# Editing a minibinder against a ParB/Sulfiredoxin domain-containing protein

The target is a ParB/Sulfiredoxin domain-containing protein from Desulfurococcales.

Target sequence: MVSISSLKPHEEVEDDRLELLLDDIRRRRLVVKPILVDAKTLVILDGHHRFNALKILGARYAPAVLVDYDSPCVSVGSWREGVSVSKEEVRRRGVEGKLYPPRTSRHRVCFEIPDVNAGLEELVGDGLGAGEHDGGL

Starting binder: QSAEEKEIIRRLFRAFLRELLRAARNDNDERANQRRAALFREIHRLYVEYLSGSGGAGSFESYYRRMKRLREELRQ

A model of the two together, with the target as the first chain:
Amino acid sequence: MVSISSLKPHEEVEDDRLELLLDDIRRRRLVVKPILVDAKTLVILDGHHRFNALKILGARYAPAVLVDYDSPCVSVGSWREGVSVSKEEVRRRGVEGKLYPPRTSRHRVCFEIPDVNAGLEELVGDGLGAGEHDGGL
Amino acid sequence: QSAEEKEIIRRLFRAFLRELLRAARNDNDERANQRRAALFREIHRLYVEYLSGSGGAGSFESYYRRMKRLREELRQ
Repeated sequence: MVSISSLKPHEEVEDDRLELLLDDIRRRRLVVKPILVDAKTLVILDGHHRFNALKILGARYAPAVLVDYDSPCVSVGSWREGVSVSKEEVRRRGVEGKLYPPRTSRHRVCFEIPDVNAGLEELVGDGLGAGEHDGGL
Repeated sequence: QSAEEKEIIRRLFRAFLRELLRAARNDNDERANQRRAALFREIHRLYVEYLSGSGGAGSFESYYRRMKRLREELRQ
């Protein structure tokens, strides 16, 4: 569990995909996959749509796997022809808040990342609806 | 509930979502995030209700006005 406010995205999201993901998370009340995060900088490596969806839903935490980004076990490439993506540039963009366009970086790890199936209520805490003046749901 | 009216509602919701993302990126305060999340829950509920047909014939104006109000609240 990592604080949403501590995470640094390096890539923008696609509106259509984000809308579909928001609907899915609200319907299922859980997040299946963790966000992949650079342990050193807290820059998000993979899972930008999940990060943004959770933020919109009022989550305080995201399920995350912190990795040693300097390890050869983590690799980065590009989804875009003719575009070169490096770990240094990913870190720089995340730290500086200068995001890539959607579907730019492509990360892989040498290990299996298990499903976490994190409950939405747990990620939001007790803030969901409890503080609303009209008692809405 | 015409296809045209449904498309107008879809475009309004997507405009709200884009503005919400932009606001959240520029302001990471927890109370602000919770306020935005409450607004999202309400507009999303209206959006789903309208598209499912729950409002019945002639409901477009009511849903449109209520969703526009939530969009204005987001900007405050």

All structures here are computed, and whether an edit strengthens, weakens or maintains binding is likewise a prediction rather than a measurement.

## Trial 1: L17F/L20F

Two leucines in the binder's first helix become phenylalanine. L17 lies against target E19 and L22, and L20 against target I56.

The variant ranks far worse than the starting design, and no reliable binding pose emerges. The rings may be too bulky for this snug hydrophobic contact, though either edit could be responsible.

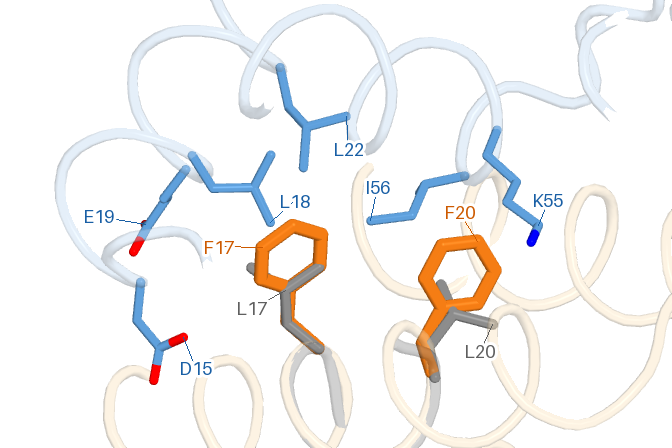
L17F/L20F overlaid on the earlier pose near target E19, L22 and I56, with old side chains gray, new ones orange and target residues blue. Throughout, dashed lines are the polar contacts of just the one model drawn; a bond that most other predictions lack is treated as absent in the text.

## Trial 2: L21F/F40I

Binder L21, in the first helix, touches target L18, N52 and I56. Binder F40, in the second, covers target L22, I56 and L57.

This pair underperforms badly in silico, leaving the binder's placement uncertain. Both positions stay hydrophobic, so shape is the likely problem: F21 could crowd its site, or I40 could fall short of the surface the ring covered.

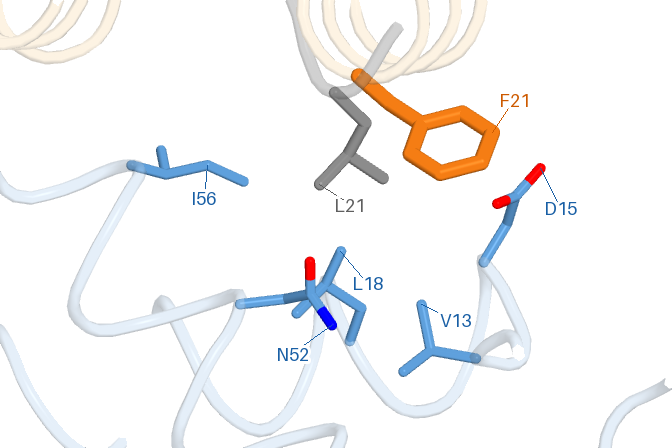
L21F overlaid on the earlier pose near target L18, N52 and I56.

## Trial 3: R14S/E30W

R14, in the binder's first helix, only grazes target D16 and E19. E30, in its second helix, rests against target R60 and forms a salt bridge with it.

The result ranks worse. S14 makes no lasting contact, and W30 still lies against R60 but has no charge to pair with it. The bridge from binder R18 to target D15 also disappears. Weaker charge pairing plausibly explains the drop, without singling out either edit.

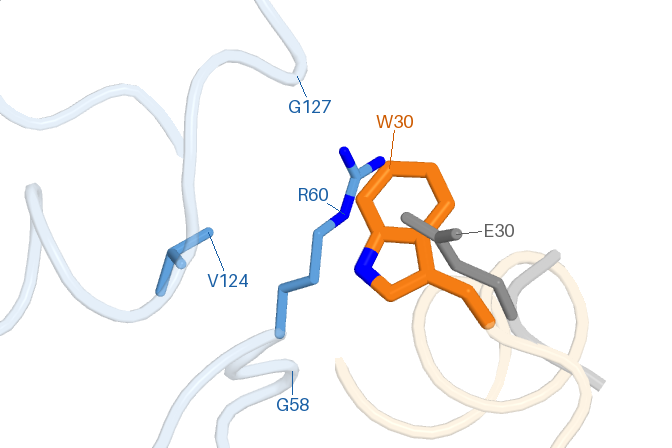
E30W beside target G58 and R60.

## Trial 4: G58R

Binder G58 sits in a loop and has no persistent contact with the target.

The ranking is essentially unchanged, so the starting design remains the running best. R58 does not engage the target either, which suggests that its charge is too remote to matter.

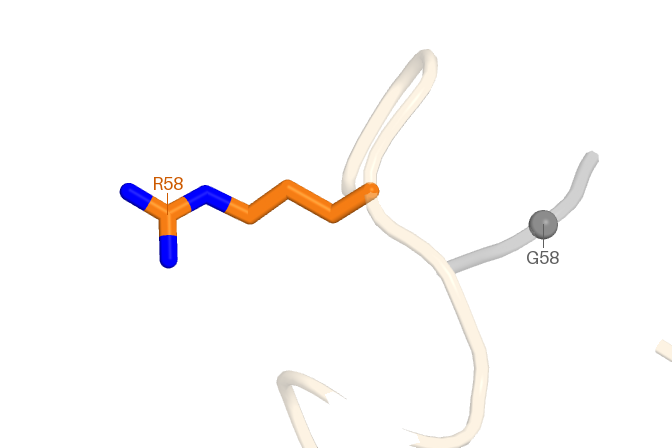
G58R, with the old binder overlaid on the new pose and no target residue near enough to draw.

## Trial 5: A37D

A37, in the binder's second helix, brushes target I56, L57 and G58.

Aspartate here ranks far worse and yields no dependable pose. It probably forces a larger, charged group against nonpolar side chains and backbone, where it would shed water without gaining a partner. Even a light contact can mark a restrictive position.

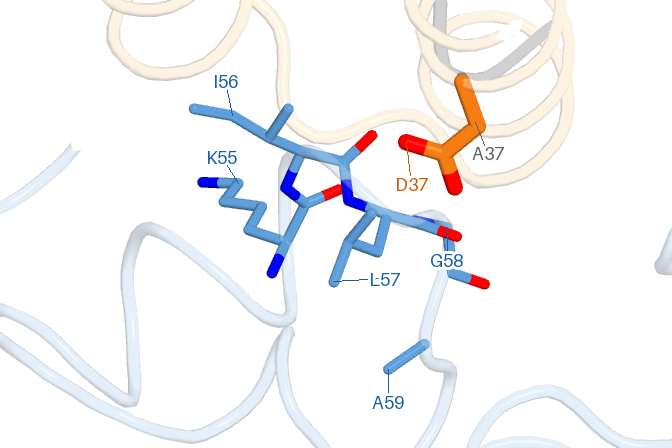
A37D overlaid on the earlier pose near target I56, L57 and G58.

## Trial 6: A24K/R45V

Binder A24, in the first helix, sits against target K55 and hydrogen-bonds to it through the backbone. Binder R45, in the second helix, has no regular target partner.

The variant underperforms the running best, and its pose is uncertain. K24 could be repelled by target K55, while β-branched V45 could weaken its helix. The trial cannot separate these effects.

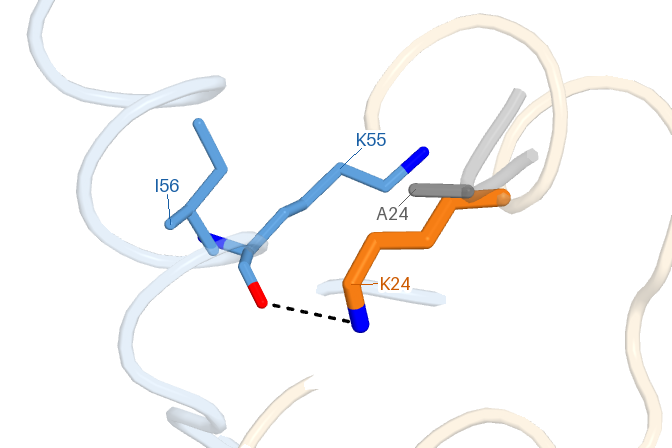
A24K beside target K55 and I56.

## Trial 7: L17N

Binder L17, which contacts target E19 and L22, changes alone to asparagine.

It ranks far worse, with no trustworthy placement on the target. Asparagine is roughly leucine's size but polar, so it probably gives up hydrophobic packing against L22. Together with trial 1, this suggests that the position suits an aliphatic side chain of moderate size.

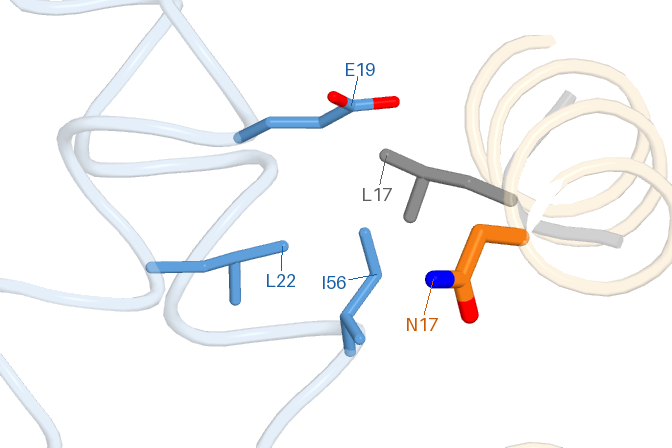
L17N near target E19, L22 and I56.

## Trial 8: R18Q/R41E

R18, in the binder's first helix, lies along target D15 and forms a salt bridge with it. R41, in the second helix, only skims target R26.

The pair ranks about level with the running best and is not carried forward. Q18 still touches D15, now through a hydrogen bond, and E41 remains at the fringe of R26. Binder L17 loses contact with target E19, and binder Q34 loses its hydrogen bond to the backbone of target G58. A neutral donor appears able to stand in for the charge at position 18.

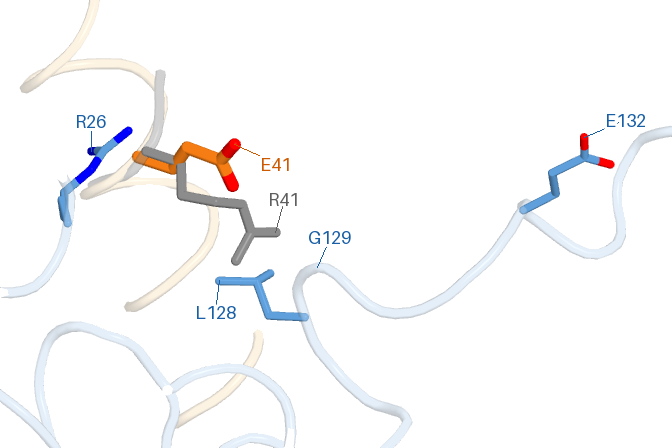
R41E near target R26 and E132.

## Trial 9: R14N/R18H

Both edits replace arginines in the binder's first helix: R14, at the edge of target D16 and E19, and R18, paired with target D15.

A much worse ranking follows, with no convincing pose. Removing both positive charges may leave this acidic stretch poorly matched, and histidine may not reach D15 as arginine or glutamine does. Each edit's share is unknown.

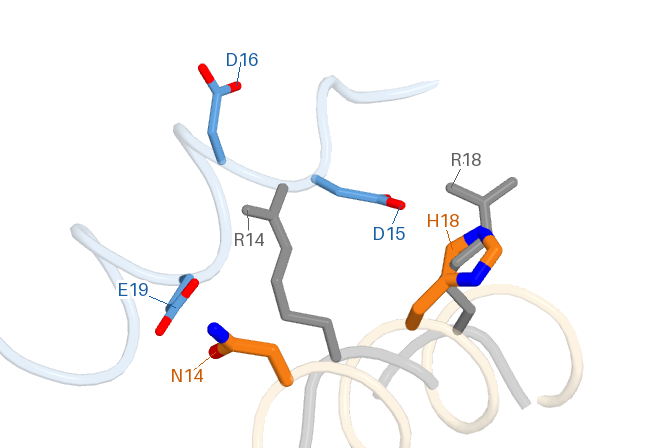
R14N/R18H near target D15, D16 and E19.

## Trial 10: H44N

H44, in the binder's second helix, hydrogen-bonds to target D23 and R26 and also leans against R26.

The edit underperforms by a wide margin, and the complex cannot be modelled with confidence. Asparagine can form hydrogen bonds too, but it is shorter and lacks the ring, so it may be unable to span both partners.

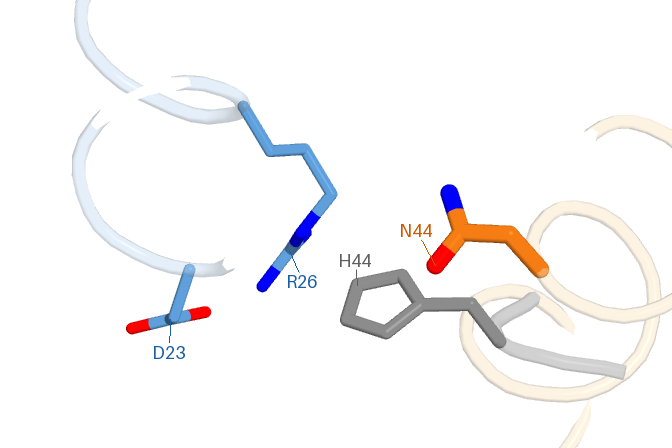
H44N beside target D23 and R26.

## Trial 11: L20V

Binder L20, resting on target I56, is shortened to valine.

The ranking holds steady, and the starting design stays the running best. V20 still touches I56, so a smaller aliphatic group seems sufficient here.

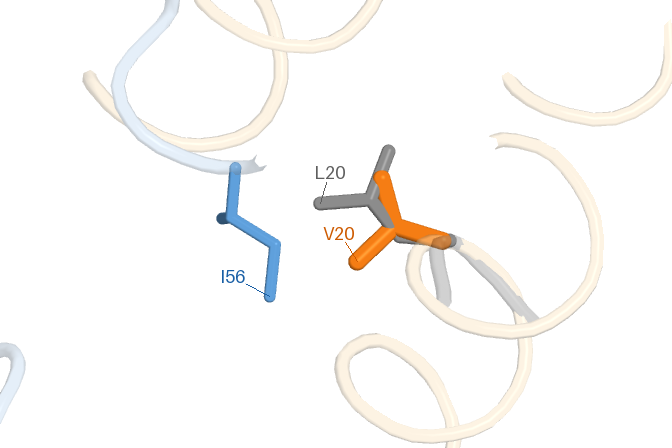
L20V beside target I56.

## Trial 12: R14H/S62D

Binder R14 has only glancing contact with target D16 and E19. Binder S62, in the third helix, makes no consistent target contact.

This variant ranks far better and becomes the running best, with both edits carried forward. H14 settles against target D15 and hydrogen-bonds to target E19, while D62 stays off the interface. The pose shifts, bringing binder L17 onto target I56, binder A37 onto target L57 and binder R41 onto target R26. In exchange, L17 leaves target E19, binder L21 leaves target L18, and binder A24 loses its backbone bond to target K55.

A compact ring that both packs and hydrogen-bonds may suit this acidic patch better than a flexible arginine. However, D62 could help indirectly, and neither edit is tested alone.

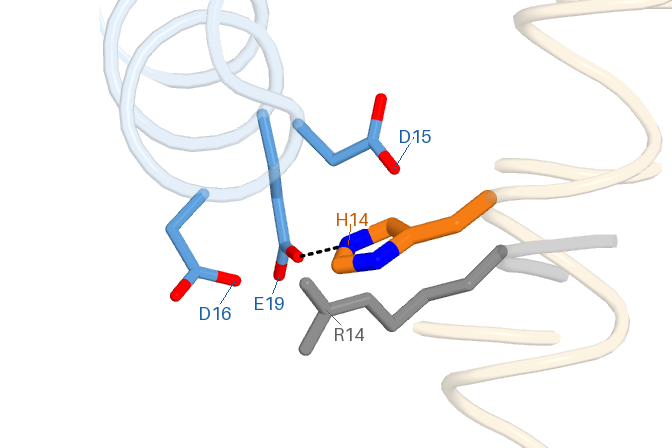
R14H beside target D15, D16 and E19.

## Trial 13: R41I/H44F

In the running best, binder R41 touches target R26 and L137, and binder H44 hydrogen-bonds to target D23 and R26.

The double edit ranks far worse. I41 keeps only L137, and F44 lies against target L22, D23 and R26 without hydrogen bonds. The pose moves: binder L21 regains target L18, and binder A24 and N28 bond to target K55, but H14 leaves target D15 and L17 leaves target L22 and I56. With trial 10, this suggests that position 44 needs both reach and polarity, although I41 may contribute to the drop.

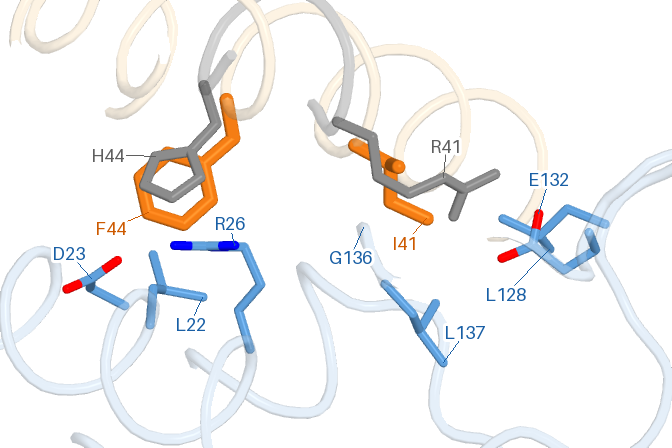
R41I/H44F near target L22, D23, R26 and L137.

## Trial 14: R10H/A37V

R10, in the binder's first helix, forms a salt bridge with target D16. Binder A37 now sits against target L57.

The variant falls far below the running best in rank and has no reliable pose. H10 would probably give up the bridge, and V37 may be too large for its space. Crowding would also fit A37D, but valine's effect is not isolated.

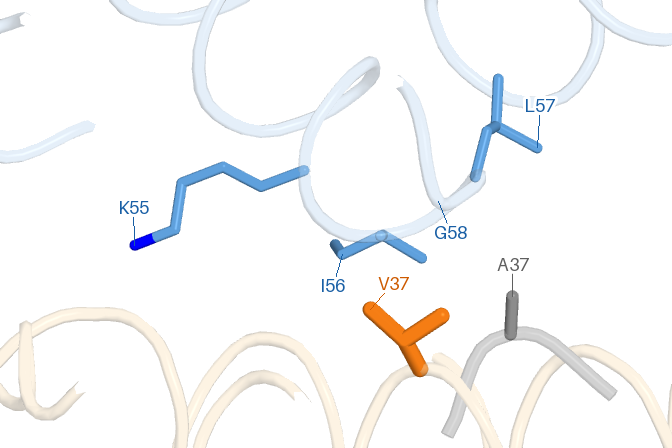
A37V near target I56, L57 and G58.

## Trial 15: I43A

I43 belongs to the binder's second helix and makes no sustained contact with the target.

Trimming it to alanine underperforms heavily in silico. A43 does not touch the target either, yet the pose changes. Binder L17, A37 and R41 lose the contacts gained in trial 12, while binder L21 returns to target L18 and binder A24 and N28 bond to target K55. Direct contacts at position 43 cannot explain this; the isoleucine may brace the binder's helices from within.

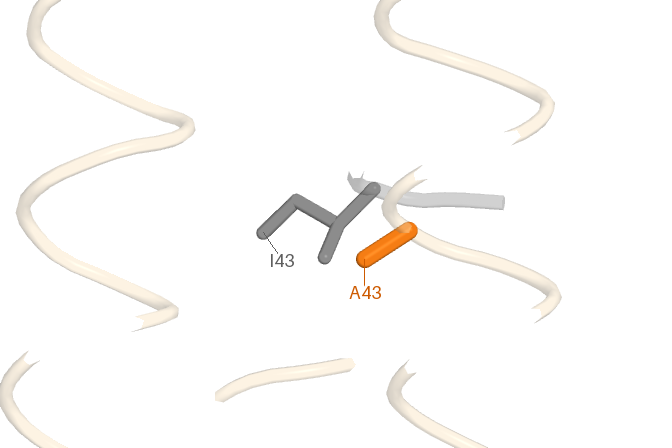
I43A, with no target residue near enough to draw.

## Trial 16: L51R

Binder L51, late in the second helix, has no stable target partner.

Arginine outperforms leucine here, and L51R joins R14H/S62D in the running best. R51 forms salt bridges with target E19 and D23, although binder A37 loses contact with target L57. The long, positive side chain apparently reaches acidic groups that leucine could not use, and this single edit accounts for the gain.

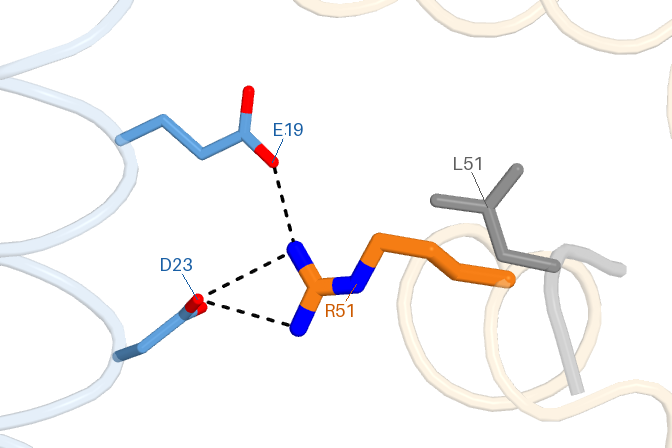
L51R beside target E19 and D23.

## Trial 17: L21I/R41V

Binder L21 contacts target N52 and I56, and binder R41 lies against target R26.

The variant ranks neither better nor worse, so the running best stands. I21 keeps N52 but loses I56, while V41 touches R26 and target L137. Binder R25 gains a salt bridge with target E12, and binder A37 returns to target L57. These changes may offset one another, and position 41 again appears tolerant.

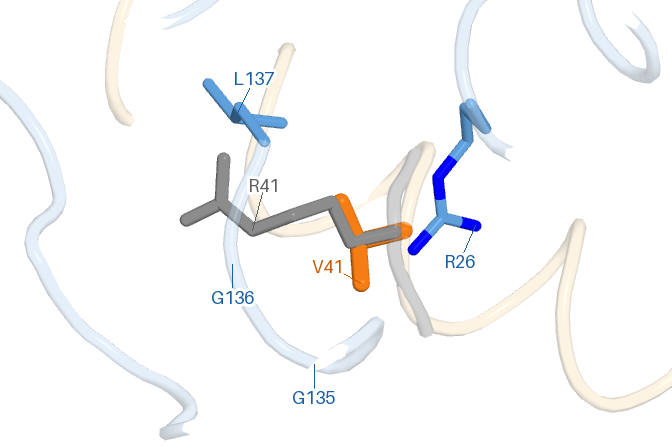
R41V near target R26 and L137.

## Trial 18: K6L/G58R

Neither K6, in the binder's first helix, nor G58, in its loop, holds a contact with the target.

The ranking stays about the same, and the edits are not kept. L6 and R58 also remain off the interface, which probably explains the lack of effect.

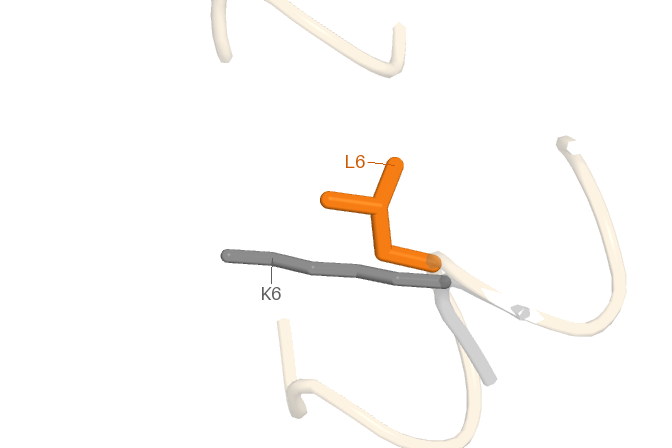
K6L, with no target residue near enough to draw.

## The final design

The best design overall comes from trial 16 and carries R14H/L51R/S62D. It ranks far better than the start, and its interface is predicted with confidence.

Final binder: QSAEEKEIIRRLFHAFLRELLRAARNDNDERANQRRAALFREIHRLYVEYRSGSGGAGSFEDYYRRMKRLREELRQ

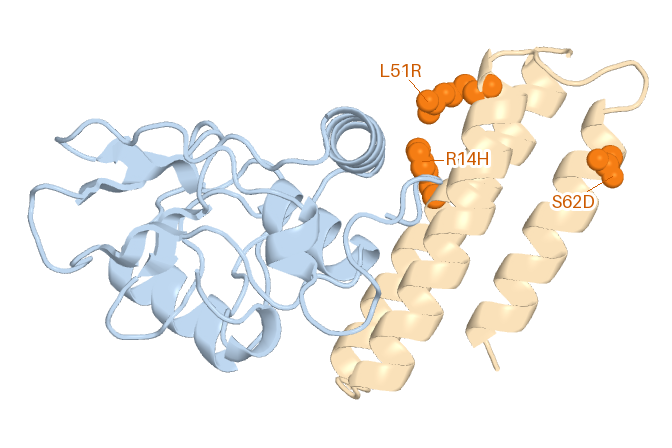
The final complex, with the target pale blue, the binder pale orange and the side chains that differ from the start as orange spheres.

## What the predictions favor for this target

The modelled interface centres on the hydrophobic patch of target L18, L22, I56 and L57, covered by binder L17, L20, L21 and F40. The predictions favor leucine at 17 and medium aliphatic side chains at 20 and 21, where valine and isoleucine, respectively, are tolerated. F40 is best retained, though it was changed only in a pair.

Alongside runs an acidic stripe, target D15, D16, E19 and D23, which favors positive charges and hydrogen-bond donors. Binder R10 pairs with D16, R18 with D15, and R51 with E19 and D23, the clearest gain from a single edit. Binder H14, introduced together with D62, hydrogen-bonds to E19, as does binder Y47, with F13 packed nearby. Binder H44 spans target D23 and R26, apparently relying on both its ring and its polarity. At another edge, binder E30 supplies a negative partner for target R60.

The predictions argue against a polar residue at binder position 17, anything larger than alanine at 37, and shrinking I43 despite its lack of target contact. Paired edits also caution against new aromatic bulk at 17, 20 and 21, lysine at 24, and removing the arginines at 14 and 18 together. Binder positions 6 and 58, and probably 41, leave more freedom but show no predicted gain.